Biochemist: How does a small protein grip a site that offers both a greasy helix and a stretch of backbone needing hydrogen-bond partners? The target is a bacterial HpcH/HpaI aldolase/citrate lyase domain-containing protein.

Target sequence: MEIRIERSSLIMPVNVSRFVERAWTRGVEQITLVLEDSVAPNQKEDARKLVKEAIGIAARGGASISVRINKDNIEKVLKASIWPGLYGILMTKVESVEEVQLADKFIGDLERERGIGKGTIKIKPLIESAIGVWNAFSIATASERICQFGDVAAGHNSRFRN

Our starting minibinder, the first template: MNELPEIWDKLKKLDGSEITITVERKGDKIVFNLDMEVKGNTFKKSEIKELIKELFEEMLKKAGNDNVKFKFELHVLPYSFSDD

Modelled complex:
């Protein structure tokens, strides 16, 4: 077990505008916009329409912006979430390689369609079940989009990494 | 293996238990970060640490290589203050 220096971060629903408008003023390193459980069923379509603008607003302070999603309706959710300026996608309750590979495929299609460099958008699988733990190693190797979150040279400085 | 589900179930029975494992890759190295929240103070942290150690050992057996690192962070949340 290793002690790790924790990065400052905020998490908020994408459709609560007062939170999104204030997030970048907090000086945090990471902001996660949630597009799932905290959004009522009759608000989900409207919430999806807010993601592009929310990414731009939240990024004003220099934080890395991620969107946390459920795997339900993954194609529709990714279409709403993958935009220039996004750092990555947090996928909840990942249980299999196939789930990650499907997301990888859709993200690649969207990068191409939206003028984002291939492989730019990262995936952070969240393992929250016994099945996910059982498959954790194969999940971890399912996609090249899985990388050290926030440790890539985000300052745009090309240097080797230890 | 049956050991992984049993260990997971024991961890999930703790009051207010929330467990999230994130995975990161750096070259050939894989890092699993386990963040756990629990409520109150009716448990021994040493017992949680032993269960986490067992979980990581079972995960490592399934990995099939040694280039895996595990990190653990425990967050104890305030318990309701009803004294008795």
């Amino acid at each position: 077990m290793e002690i790790r220096i924790e990065r400052s971060s905020l998490i908020m629903p994408v459709n609560v505008s007062r939170f999104v408008e204030r997030a970048w003023t907090r000086g945090v390193e990471q902001i996660t916009l949630v597009l799932e459980d905290s959004v009522a069923p009759n608000q989900k379509e409207d919430a999806r329409k807010l993601v592009k603008e929310a990414i731009g607003i939240a990024a004003r302070g220099g934080a890395s912006i991620s969107v946390r999603i459920n795997k339900d309706n993954i194609e529709k959710v990714l279409k709403a979430s993958i935009w220039p300026g996004l750092y990555g996608i947090l996928m909840t309750k990942v249980e299999s390689v196939e789930e990650v590979q499907l997301a990888d495929k859709f993200i690649g299609d969207l990068e191409r369609e939206r003028g984002i460099g291939k492989g730019t958008i990262k995936i952070k699988p969240l393992i929250e079940s016994a099945i996910g733990v059982w498959n954790a190693f194969s999940i971890a190797t399912a996609s090249e989009r899985i990388c050290q979150f926030g440790d890539v040279a985000a300052g745009h400085n090309s240097r080797f990494r230890n | 293996m049956n050991e992984l589900p049993e260990i997971w179930d024991k961890l999930k029975k703790l009051d207010g238990s929330e467990i999230t494992i994130t995975v990161e890759r750096k070259g050939d190295k894989i890092v699993f970060n386990l963040d756990m929240e629990v409520k109150g103070n009716t448990f021994k942290k040493s017992e949680i640490k032993e269960l986490i150690k067992e979980l990581f050992e079972e995960m490592l057996k399934k990995a099939g290589n040694d280039n895996v690192k595990f990190k653990f962070e425990l967050h104890v949340l305030p318990y309701s203050f009803s004294d008795d």

Structural biologist: It lays its first strand along that backbone and nonpolar side chains against the helix. All structures and binding outcomes here are computed, not measured. Mutations are always in the binder, and residues numbered above 84 are always the target's.

Biochemist: Take L55Q+A63V+E73Y. In the binder's second helix, L55 grazes V133 and A63 rests on F137. E73, in the third strand, brushes target E6.

Structural biologist: This variant is predicted to be strongly deleterious, and the template stays. No reliable pose emerges. Added polarity or crowding beside the target helix could be responsible.

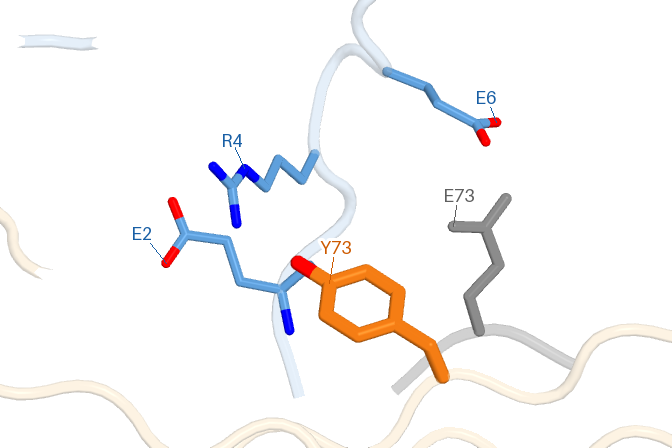
E73Y near target E2, R4 and E6, with the variant laid onto the earlier pose (old side chain gray, new orange, target blue). The close-ups each come from a single predicted structure, whose polar contacts are dashed; the text counts only contacts that most of the models share.

Biochemist: What about T20Y+R25Y+F70L? On the first strand, T20 meets L126 and E128, while R25 contacts A140, T141 and I146 and pairs backbones with Q148. F70 has no steady partner.

Structural biologist: It is predicted to impair binding and is dropped. Y20 only skims the target, and Y25 bonds to A140's backbone but loses the Q148 pairing. The binder shifts, suggesting that the rings disturb the strand's fit.

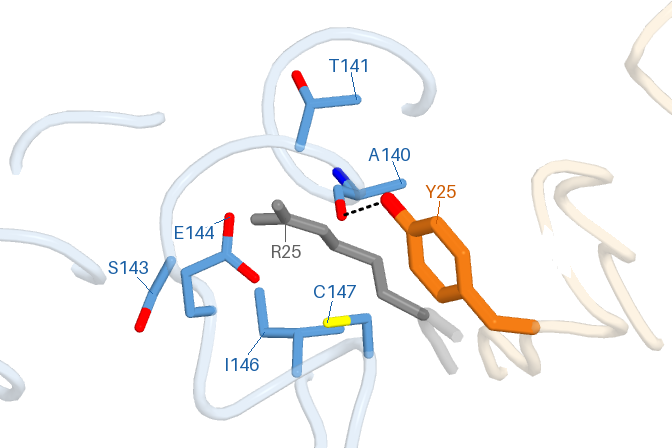
R25Y beside target A140, T141, I146 and C147.

Biochemist: And M1K+I21L+E73I? I21 lies against I127 and pairs with its backbone; binder M1 is free.

Structural biologist: Binding is predicted to weaken, so we keep the template. L21 preserves both interactions, although binder M59 leaves V133. Leucine may suit a strand less than a beta-branched residue does.

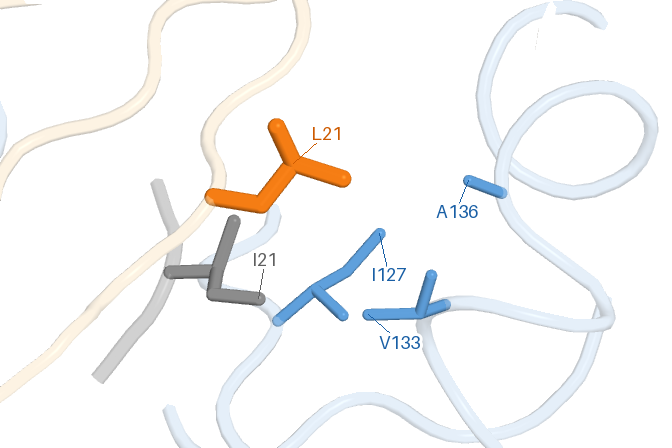
I21L near target I127, V133 and A136.

Biochemist: Suppose it comes as I21L+K62A+K69R. K62, in the second helix, leans on W134, and K69 makes no lasting contact.

Structural biologist: That is far less likely to bind, by the model, and is discarded. The pose moves, and A62 touches F137 instead. Losing a long side chain over the tryptophan may contribute.

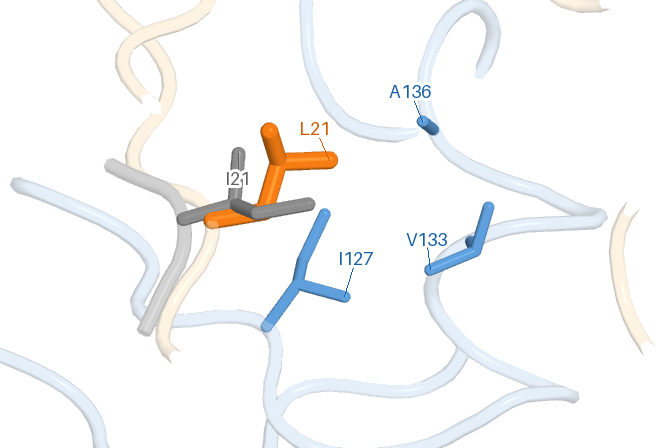
I21L with target I127, V133 and A136.

Biochemist: Next is V23F+K26A+A63P. V23 sits against A140, K26 grazes Q148, and A63 has F137.

Structural biologist: It is predicted to diminish binding sharply and goes no further. F23 reaches P125, I127 and I146 too, but the binder shifts, its neighboring strand residues leave K124 and Q148, and P63 loses F137. The ring may pry the strand away, or proline may distort the helix.

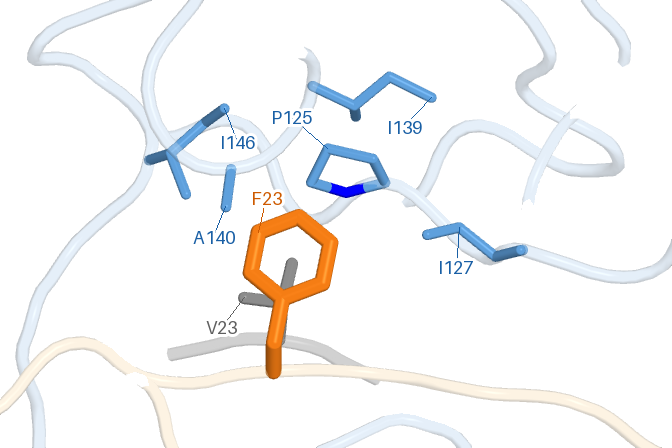
V23F among target P125, I127, A140 and I146.

Biochemist: How does I21V+F72W+E73Q fare? I21 holds I127, and in the third strand F72 contacts target M1.

Structural biologist: It is predicted to be neutral, leaving the template unchanged. V21 retains the packing and backbone bond, so valine seems an adequate substitute. W72 gives up target M1, apparently a dispensable contact.

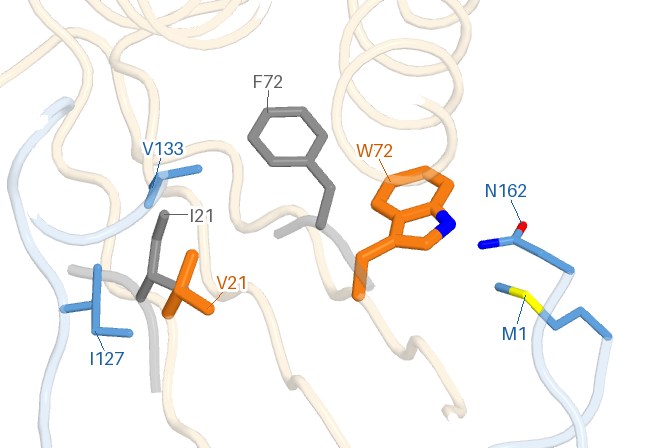
I21V and F72W with target M1, I127 and V133.

Biochemist: Then I21V+K71R+F72V? K71 lies against the like-charged target R4.

Structural biologist: This is predicted to be severely deleterious and is set aside, with no trustworthy pose. Since I21V was just tolerated, suspicion falls on arginine facing arginine, or on the lost aromatic bulk at 72.

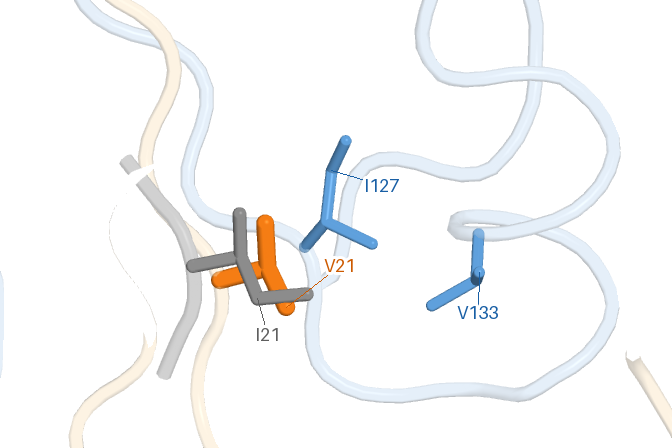
I21V beside target I127 and V133.

Biochemist: Consider K69L+F72L+E73Y, all in the third strand, whose old residues reach only target M1 and E6.

Structural biologist: It is predicted to weaken binding greatly, so the template stands. None of the new residues holds the target, and the pose shifts, although binder R25 gains backbone bonds to C147 and F149. Perhaps this strand mainly supports the binder's own fold.

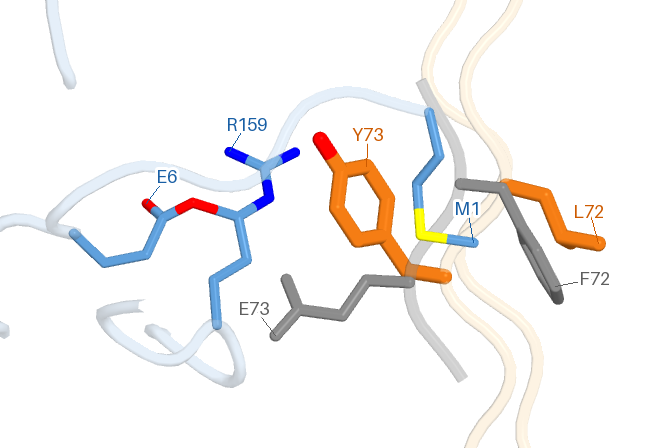
E73Y and F72L near target M1, E6 and R159.

Biochemist: What of P5M+K12Q+L74I? In the first helix, P5 barely reaches A130. K12 and L74 have no steady partners.

Structural biologist: It is predicted to improve binding and becomes the template. M5 settles onto A130, and Q12 brushes E128. A flexible nonpolar side chain plausibly covers that surface better, though its share cannot be isolated.

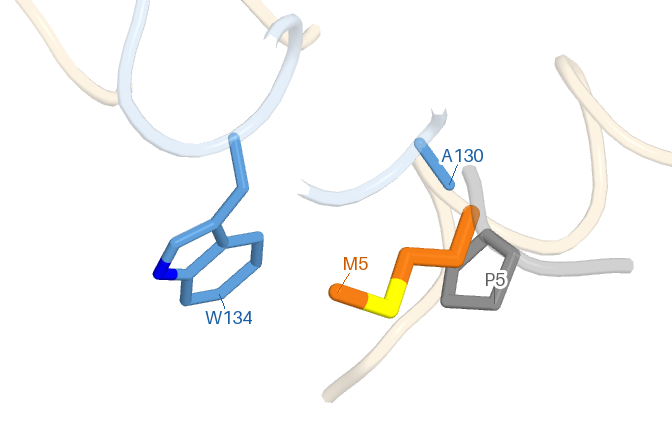
P5M beside target A130 and W134.

Biochemist: Now R25Y+F32W+F70K. Here R25 touches I146 and bonds to the backbone of S143, C147 and F149. F32, in the second strand, covers A136, F137 and A140, and F70 meets F137.

Structural biologist: It is predicted to impair binding badly and is not kept. W32 has the same partners, but K70 abandons F137, Y25 loses the backbone pairing, and the pose changes. Both R25Y variants also remove F70, so either loss could matter.

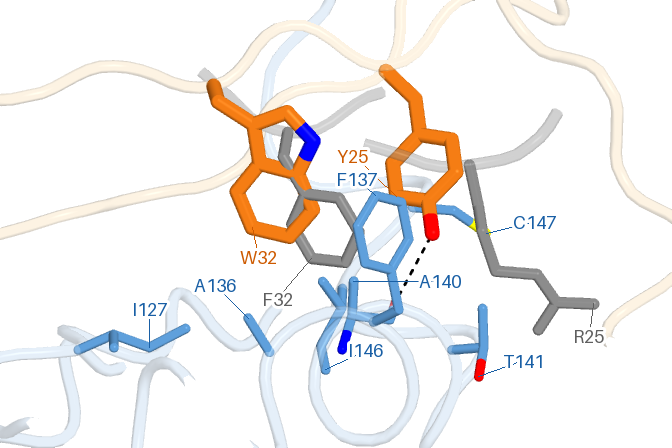
R25Y and F32W near target A136, F137, A140 and I146, with the old binder laid onto the new pose.

Biochemist: And L4M+V31I+H75R? L4, in the first helix, lies on V133 and W134. V31 touches F149, and H75 is free.

Structural biologist: This is predicted to boost binding, and we carry all three forward. M4 keeps its partners, while I31 only grazes Q148. Binder V23 gains a backbone bond to P125 and takes over from I21 in packing against I127. A better-seated strand may explain the gain.

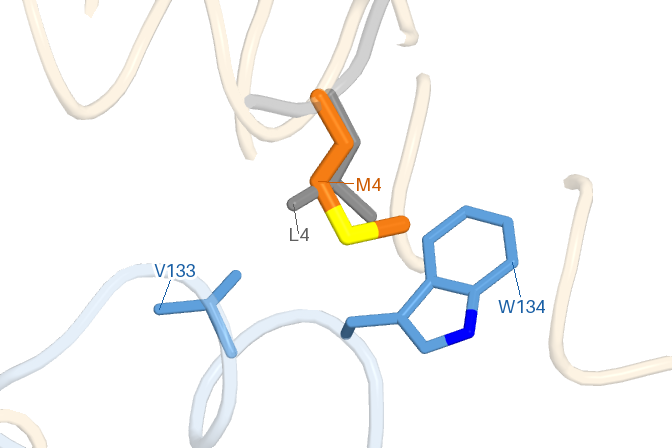
L4M against target V133 and W134.

Biochemist: How about K62F+S82L+D84Q? K62 now both packs against W134 and bonds to its backbone. The tail residues make no steady contact.

Structural biologist: Predicted binding is essentially unchanged, and so is the template. F62 spans W134 and F137 but loses the hydrogen bond, perhaps an even trade.

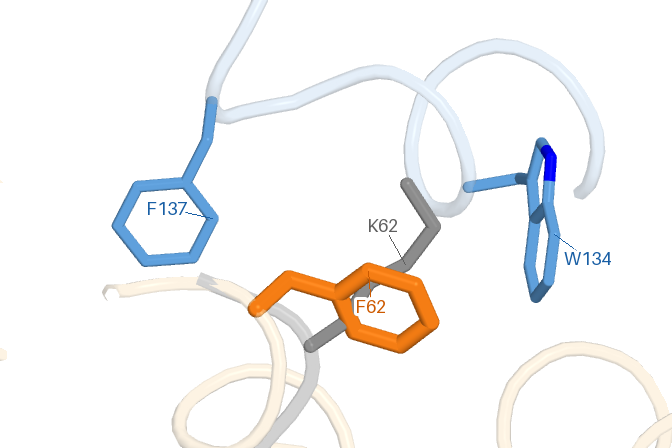
K62F with target W134 and F137.

Biochemist: And in E18R+K62F+E73D, where neither glutamate currently holds the target?

Structural biologist: It is predicted to be neutral and is not adopted. F62 again covers both aromatics, while R18 and D73 stay unengaged. Position 62 seems to accept either a long chain or a ring.

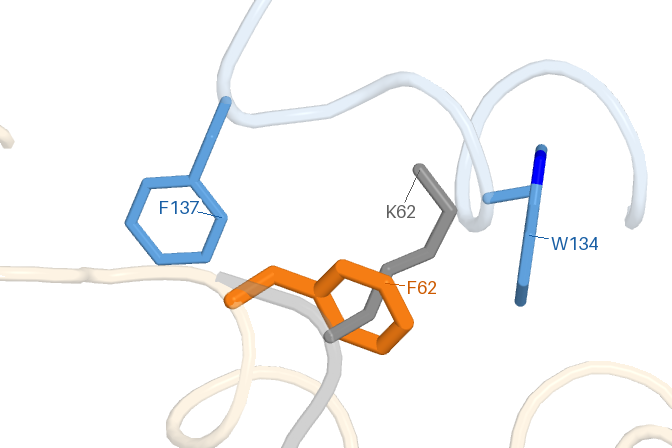
K62F beside target W134 and F137.

Biochemist: What about E24T+I30L+L60A? E24 forms a salt bridge with K124, contacts C147 and Q148, and bonds to F149's backbone. I30 touches F137 and A140, and L60 skims F137.

Structural biologist: It is about as likely to bind, by the model, so the template remains. T24 keeps only Q148, L30 only A140, and A60 nothing. Binder T20 gains a hydrogen bond to E128, which may compensate. The salt bridge appears optional.

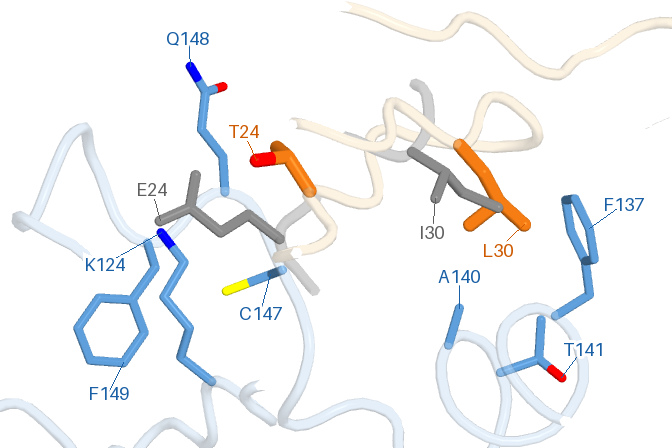
E24T and I30L near target K124, F137, A140 and Q148.

Biochemist: Take E24L+L55H+A63N, whose old residues include contacts with K124, V133 and F137, respectively.

Structural biologist: It is predicted to diminish binding drastically and is dropped. No dependable pose is found. Every variant replacing A63 fares very poorly in the predictions, hinting at a tight fit against F137, though other mutations always accompany it.

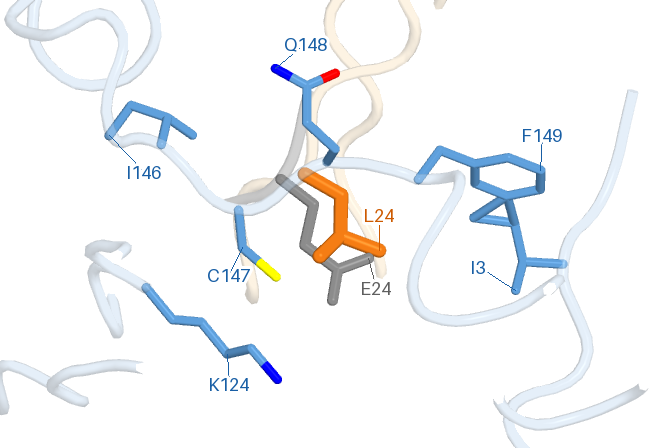
E24L near target K124, C147, Q148 and F149.

Biochemist: Which design comes out best overall?

Structural biologist: The one combining P5M+K12Q+L74I with L4M+V31I+H75R. It is predicted to bind better than the start, with a confidently modelled interface.

Final sequence: MNEMMEIWDKLQKLDGSEITITVERKGDKIIFNLDMEVKGNTFKKSEIKELIKELFEEMLKKAGNDNVKFKFEIRVLPYSFSDD

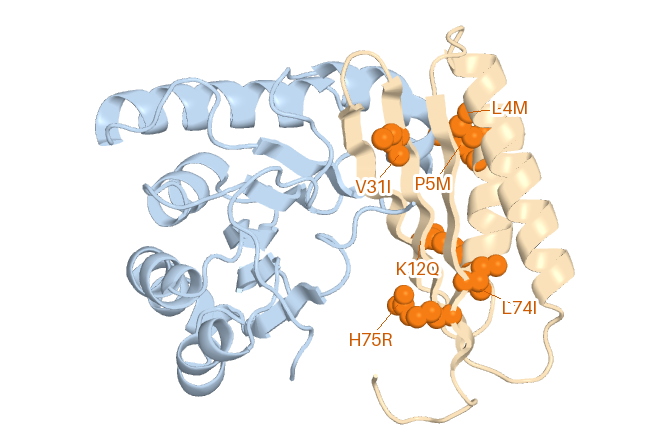
The final complex, with the target pale blue, the binder pale orange and the changed side chains as orange spheres.

Biochemist: So what does this target want?

Structural biologist: The predictions favor a strand whose residues 21, 23 and 25 pair with the backbone of I127, P125 and Q148, with beta-branched side chains at 21 and 23, a polar one at 24 and arginine at 25. They favor nonpolar cover for the target helix: binder M4, M5, W8 and M59 around A130, V133 and W134, lysine or phenylalanine at 62, and I30, F32, V68, F70 and a small A63 around F137.

With the caveat that mutations came in groups, they disfavor rings at 20, 23 and 25, leucine at 21, polar residues at 55, anything larger at 63, and losing the aromatic at 70 or 72.